The target is a plasmid pRiA4b ORF-3 family protein from Synergistota: MEGNLQIYAELEGIAPKIWRRFVAPSSITLDRLSDVIQIVMGWSGEHMHVFNINGKDYMDQPDDAPDAEEEGLFRLGSLVPFKGSEFTYTYDLGDNWVHRLKIEKTGMEDDEEWGGLFCVNGKGACPPDNIGGVPGFTDFRRAMGDRKDPKHEFFMDWYGGGFDPNAFELLEINITLLFFLRWSRDRYLPWWKD

The starting binder is a nanobody (VHH): EVQLVESGGGLVQAGGSLRLSCAASGSITNFYAIGWYRQAPGKQRVVVASIERDGDTYYSNSVKGRFTISRDNAKNTVYLQMNSLKPEDTAVYYCWLELSENEFYWGQGTQVTVSS

Backbone model:
Amino acid sequence: MEGNLQIYAELEGIAPKIWRRFVAPSSITLDRLSDVIQIVMGWSGEHMHVFNINGKDYMDQPDDAPDAEEEGLFRLGSLVPFKGSEFTYTYDLGDNWVHRLKIEKTGMEDDEEWGGLFCVNGKGACPPDNIGGVPGFTDFRRAMGDRKDPKHEFFMDWYGGGFDPNAFELLEINITLLFFLRWSRDRYLPWWKD
Amino acid sequence: EVQLVESGGGLVQAGGSLRLSCAASGSITNFYAIGWYRQAPGKQRVVVASIERDGDTYYSNSVKGRFTISRDNAKNTVYLQMNSLKPEDTAVYYCWLELSENEFYWGQGTQVTVSS
């Protein structure tokens, strides 16, 4: 497991597409990868999640899920070592936000400015937490984009202002990822093996 | 609302030094992070140095060993000491403050030009 992976992530069921492209070390553990996905997307982190990789589920503390693995014990590059490998990440088991992820490149060297963990680019604003999944977000976008929509005022009040469907704050994401590396010291496995 | 004002930029020959200052309009004793990013013409914005509230620092590989970030809480000011400057360090330098999670403030920038 050497070098970095370029990973493409896209939300299922949404058009126009909401996607992110980011780089992470192949040795990243799945618990940290979950945090990275939430950061690059813009999720609040208040909900459970599950990875499905090669038909196997990986979760945080899966004591009540006998067929699932503890995600903090597995490194991504060991599970998906090849360019073109695909897997899923579901955020919020109720709203069911499925991300389809694909390994685009392997064995990448660290970026001189950003190292081995950074967002490359992306498009589309993250759906609001608790909006009710894809169906709820579809209603939300329609209503927020049309002042005459019967639900416009409801969603404006609920959201607390206007929603920009094209919002994507690359520099803020990458600043947050810089400090993420320092947050990882209290995990099952170290950030990097000796 | 926090205002950030940079100063200390200018023209300097390669191998020289400059010290940038970023004065904040409010207290910086309770922040999540504060730092500097730069943007050269036609290039993406990149963070060069930052400091967390507890004093932990970050430096990009392109400036590590040459730049030093520091702060003076009594003056609500953050500094970037830039030594051994190179032409590729030519950019507009901006300070930034993350006051709390996802609450960012940005300076207006100061030009640094390094001549060969």

The site combines a helical stretch of the target, including hydrophobic L171, I175, L178 and F179 and charged E172 and R182, with a loop carrying E112, E113 and W114. The nanobody meets it with both its CDR loops and its framework. Numbering is sequential along each chain and follows no antibody scheme.

All structures and effects are computed rather than measured, each effect by comparing the scores of predicted interfaces. Every candidate is made from, and judged against, the best design so far, called the parent.

## Candidate 1: Y58F + F104W

Q: The binder's Y58, in CDR2, hydrogen-bonds to the backbone of target E113 and rests against L178. Its F104, in CDR3, lies on target E172 and I175. What does Y58F + F104W do?

A: Predicted affinity falls sharply, and the parent stays. The nanobody cannot be placed reliably, so there are no new contacts to read. The missing hydroxyl or the bulkier indole could be responsible.

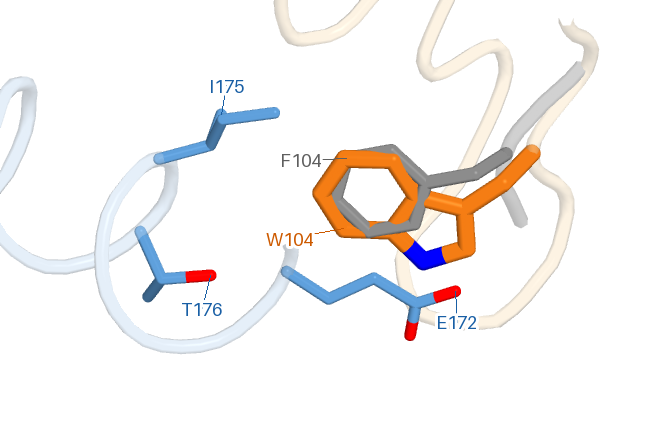
F104W overlaid on the parent's pose near target E172, I175 and T176, with the old side chain gray, the new one orange and target residues blue. Only one of the repeated predictions is pictured each time, with dashes for its possible hydrogen bonds; some don't hold up in repeat predictions, and the text doesn't count them.

## Candidate 2: Y32L + E52L

Q: Binder Y32, in CDR1, has no stable partner, while E52, in CDR2, touches target F179 and forms a salt bridge with R182. How does Y32L + E52L fare?

A: It is inferior by the score and is dropped. L32 stays unengaged, L52 lies against target F179 and R182, and binder D56 takes up a salt bridge to R182. Losing the glutamate's charge pairing may be the cost, though the two mutations are not separated.

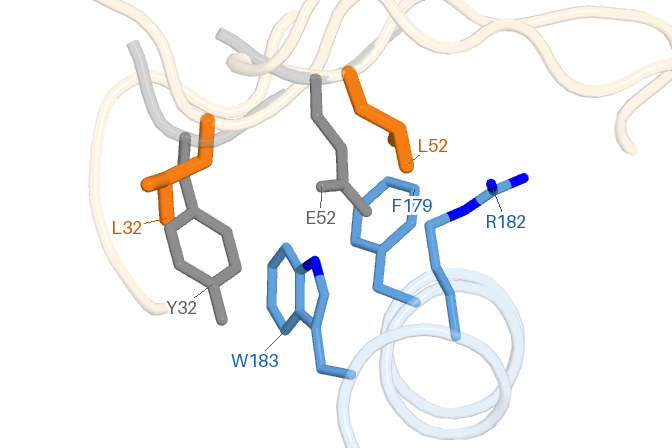
E52L and Y32L, with target F179, R182 and W183.

## Candidate 3: E98M

Q: Binder E98, in CDR3, only grazes target I175 and F179. What follows from E98M?

A: Predicted affinity rises, and this becomes the parent. M98 reaches target W183. A flexible, nonpolar side chain probably suits these hydrophobic surroundings better than a carboxylate, which is costly to shield from water.

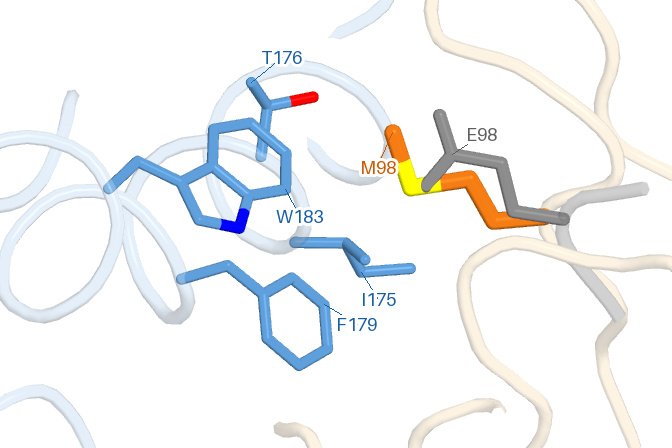
E98M, with target I175, T176, F179 and W183.

## Candidate 4: Y58F

Q: Binder Y58 still bonds to the target's E113 backbone and contacts L178. What happens with Y58F alone?

A: The predicted effect is about neutral, so the parent is kept. F58 holds on to L178 without the hydrogen bond, which appears dispensable. This points to F104W as the likelier problem in candidate 1, although the parent differs.

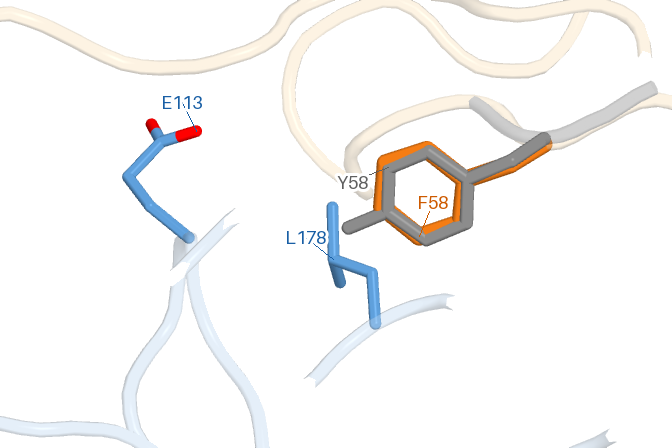
Y58F, with target E113 and L178.

## Candidate 5: Y58L

Q: Y58L removes both the hydroxyl that bonds to target E113 and the ring that meets L178. Does that matter?

A: The score is essentially unchanged, and the mutation is not adopted. L58 contacts target L178 and R182, while binder E52 gains contact with W183. An aromatic ring seems unnecessary here too.

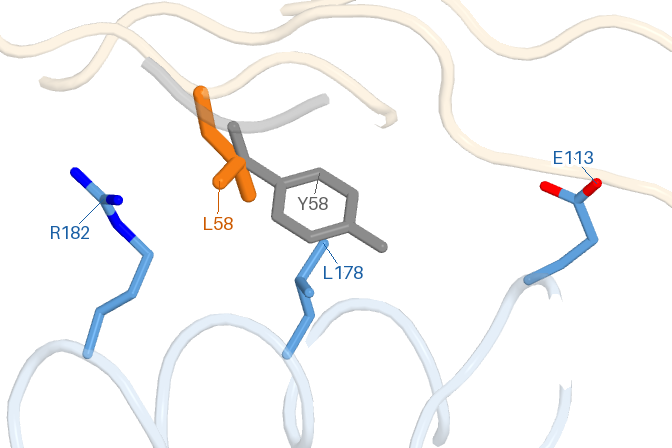
Y58L, with target E113, L178 and R182.

## Candidate 6: D56W + Y58T

Q: Binder D56, in CDR2, brushes target R182, and Y58 engages E113 and L178. How does D56W + Y58T compare?

A: It is superior by the score, and both mutations join E98M in the parent. W56 rests on target R182, whereas T58 has no lasting contact. An indole offers arginine a broad face for a possible cation–π interaction, but neither mutation is tested alone, so the gain belongs to the pair.

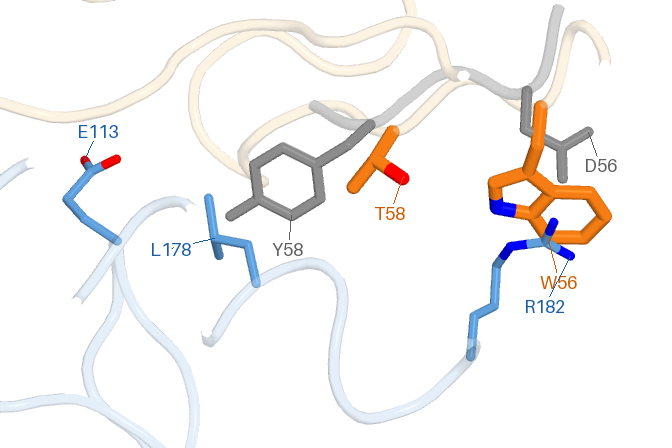
D56W and Y58T, with target E113, L178 and R182.

## Candidate 7: Y32S + F104I

Q: In this parent, binder Y32 touches target W183, and F104 covers E172 and I175. What is expected of Y32S + F104I?

A: The pair is expected to hurt and is set aside. Both new residues keep the same partners, while binder M98 gains target I175 and binder E101 gains T176. These contacts do not explain the loss, though smaller side chains may cover the same surface less fully.

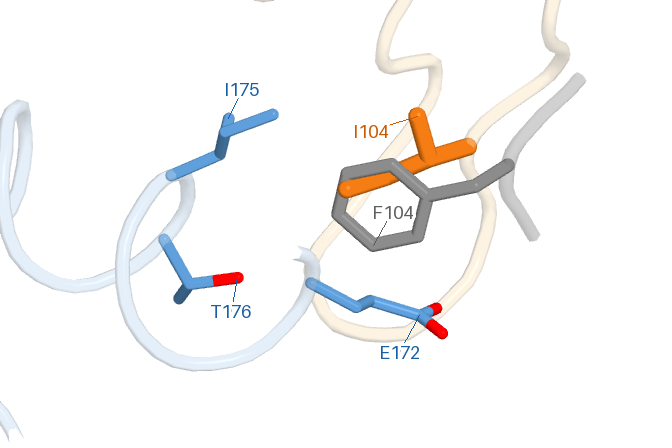
F104I, with target E172, I175 and T176.

## Candidate 8: Y32H + A33Y

Q: Binder Y32 meets target W183, and its CDR1 neighbour A33 sits against F179. What comes of Y32H + A33Y?

A: Predicted affinity holds roughly level, and the parent remains. H32 contacts target F179, and Y33 spans I175, L178 and F179. Binder E101 gains target T176, but binder S50 and W96 lose F179, and M98 loses W183. The gains and losses may cancel.

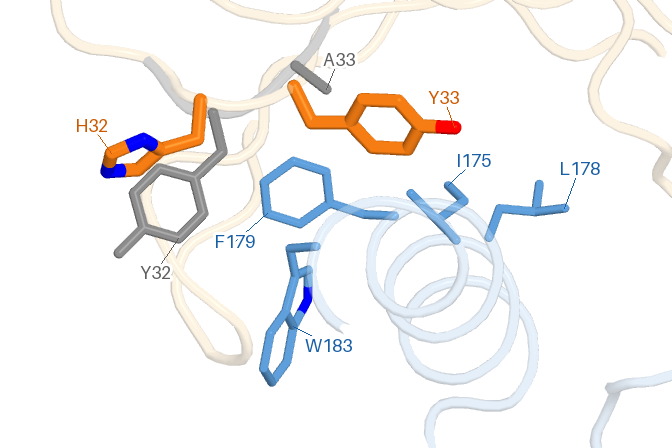
A33Y and Y32H, with target I175, L178, F179 and W183.

## Candidate 9: Y32F + F104V

Q: Y32F + F104V takes the hydroxyl off the binder ring beside target W183 and puts a short, branched side chain in place of the ring on E172 and I175. What is the result?

A: The predicted effect is strongly negative, and neither mutation is kept. No trustworthy pose emerges. Valine may be too small to replace the phenyl ring, although Y32F could contribute.

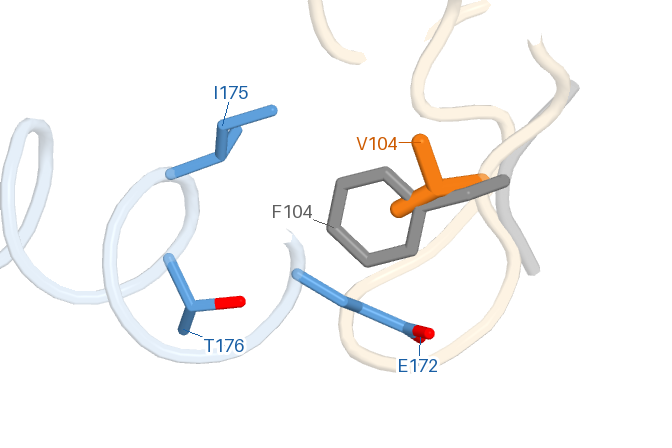
F104V, with target E172, I175 and T176.

## Candidate 10: A33G + D54W

Q: Binder A33 contacts target F179, and D54, in CDR2, now forms a salt bridge with R182. Where does A33G + D54W land?

A: It scores about the same as the parent, which stays. G33 only skims F179, and W54 finds no consistent partner. In the framework, binder S60 gains a hydrogen bond to target E113, and N61 a backbone hydrogen bond to E112, perhaps offsetting the losses.

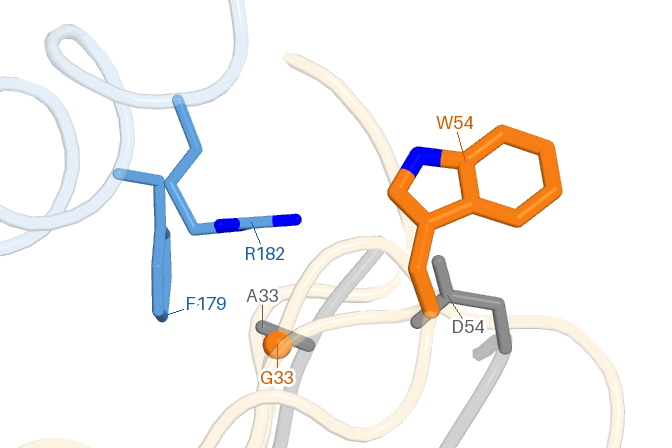
A33G and D54W, with target F179 and R182.

## Candidate 11: F104P

Q: Binder F104 lies across target E172 and I175. How does the design respond to F104P?

A: The mutation is predicted to impair binding severely and is discarded. P104 keeps only E172. Binder M98 loses target T176 and W183, and W106 loses E172, despite gains at target F179 and the loop. Proline probably leaves I175 less covered, and its constrained backbone may also reshape CDR3.

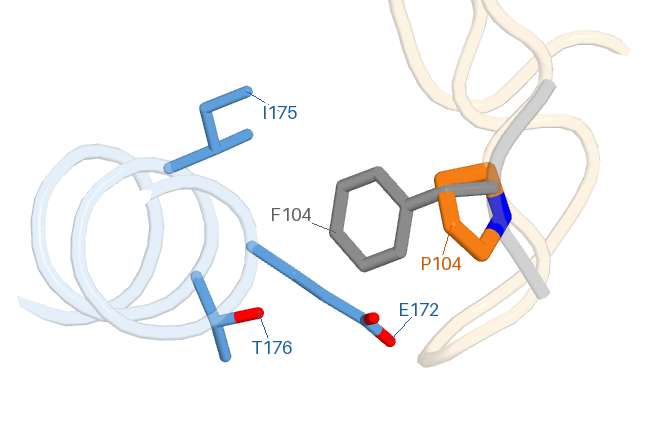
F104P, with target E172, I175 and T176.

## Candidate 12: S50W + F104R

Q: Binder S50, in CDR2, touches target F179, while F104 touches E172 and I175. What does S50W + F104R bring?

A: It is far inferior by the score, leaving the parent in place. The modelled pose is too uncertain to interpret. Arginine could in principle pair with E172, but its charge may suit I175 poorly, and tryptophan may crowd position 50.

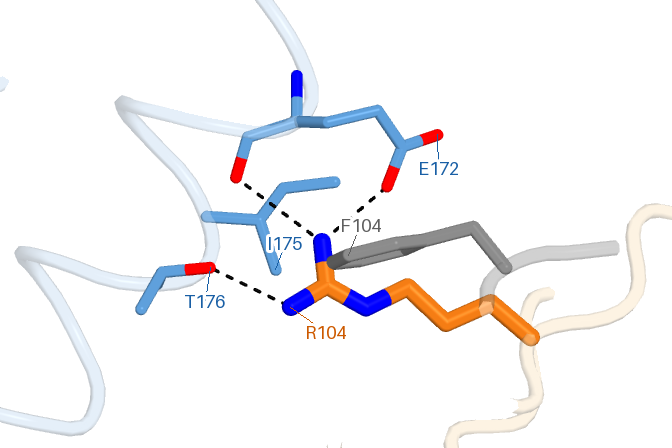
F104R, with target E172, I175 and T176.

## Candidate 13: A33M + T58Y

Q: Binder A33 sits on target F179, and T58 has no regular partner. What is the effect of A33M + T58Y?

A: The pair is predicted to improve binding and enters the parent. M33 lies against F179, and the restored Y58 recovers its E113 hydrogen bond and L178 contact. Binder Y32 shifts from target W183 to F179, S60 bonds to E113, and S50 and W96 lose F179. Methionine may fit around F179 more fully than alanine, but the returning tyrosine could share the credit.

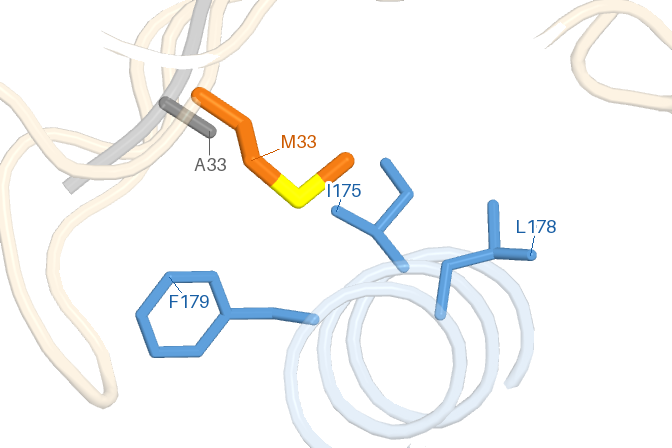
A33M, with target I175, L178 and F179.

## Candidate 14: F104N

Q: F104N swaps the binder's ring on target E172 and I175 for a small polar amide. How does it score?

A: Predicted affinity falls steeply, so F104 stays. N104 makes no sustained contact, and binder V47 and M98 both lose target I175. Binder Y37 moves from target L171 to W114 and I175. The spread of changes suggests that the ring helps seat the wider interface.

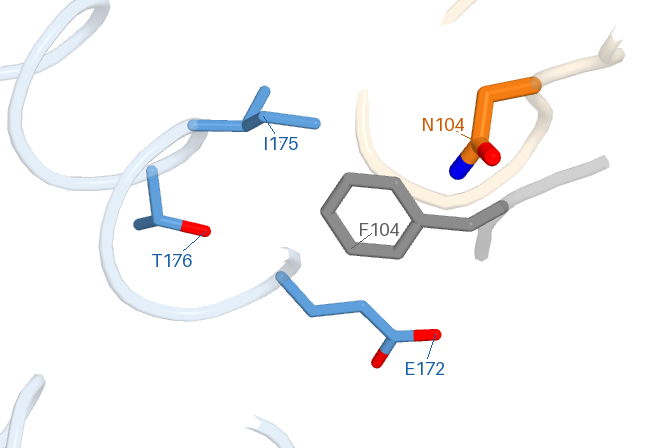
F104N, with target E172, I175 and T176.

## Candidate 15: F31V + N102G

Q: Neither binder F31, in CDR1, nor N102, in CDR3, contacts the target consistently. What does F31V + N102G change?

A: The predicted effect is negative, and the parent stands. The new residues are also unengaged, yet binder M98 loses target I175 and T176. The cause may be indirect, such as glycine loosening CDR3 or valine altering how CDR1 is supported.

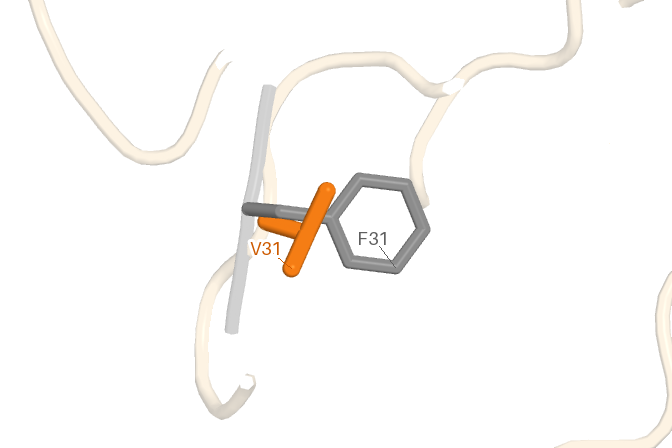
F31V, with no target residue near enough to draw.

## Candidate 16: M33L + F104L

Q: Binder M33 rests on target F179, and F104 on E172 and I175. How does M33L + F104L perform?

A: It is expected to hurt greatly and is not retained. L33 makes only glancing contact with I175 and F179, and L104 keeps E172 but loses I175. Both positions remain hydrophobic, so shape and reach probably matter at one or both.

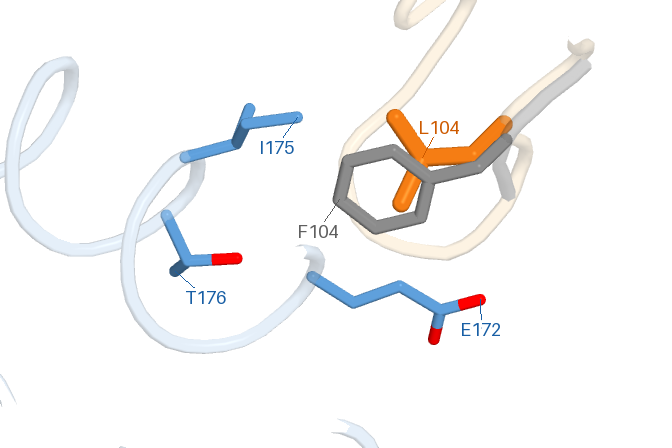
F104L, with target E172, I175 and T176.

## The resulting design

The best design is candidate 13, which carries A33M + D56W + E98M: EVQLVESGGGLVQAGGSLRLSCAASGSITNFYMIGWYRQAPGKQRVVVASIERDGWTYYSNSVKGRFTISRDNAKNTVYLQMNSLKPEDTAVYYCWLMLSENEFYWGQGTQVTVSS

It is far superior to the start by the score, and its interface is predicted with confidence.

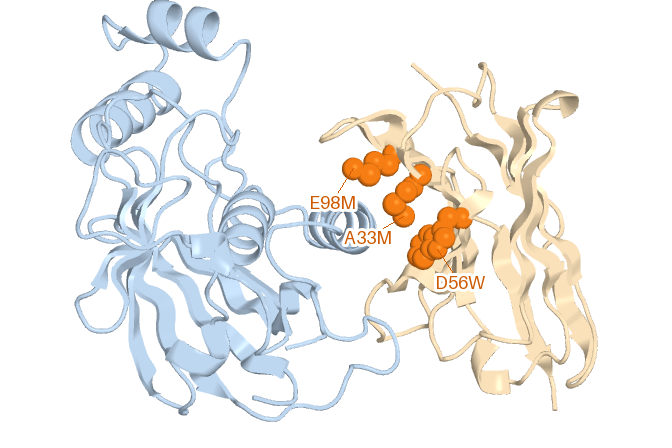
The whole final complex, with the target pale blue, the binder pale orange and the side chains changed by A33M + D56W + E98M as orange spheres.

## What this target wants

The predictions favor close hydrophobic cover of the target's helical surface. Binder Y37, R45 and W106 meet target L171, while V47, W96, M98, F104 and W106 surround I175. At position 98, methionine is preferred to glutamate, the only gain traced to a single mutation. At 104 the preference is phenylalanine: proline and asparagine each score far lower alone, and tryptophan, isoleucine, valine, arginine and leucine all appear in losing pairs.

Against target F179, the favored design places binder Y32 and a flexible, nonpolar M33. Around target R182 it combines acidic E52 and D54 with aromatic W56, though the support for M33 and W56 comes only from paired mutations. Polar framework residues S60, N61 and S62 hydrogen-bond to the target loop at E112 and E113, and binder position 58 tolerates tyrosine, phenylalanine or leucine.

The predictions argue most strongly against replacing binder F104. They also suggest caution about removing the charge of E52, or about treating loop residues such as F31 and N102 as free to change because they lack steady contact with the target.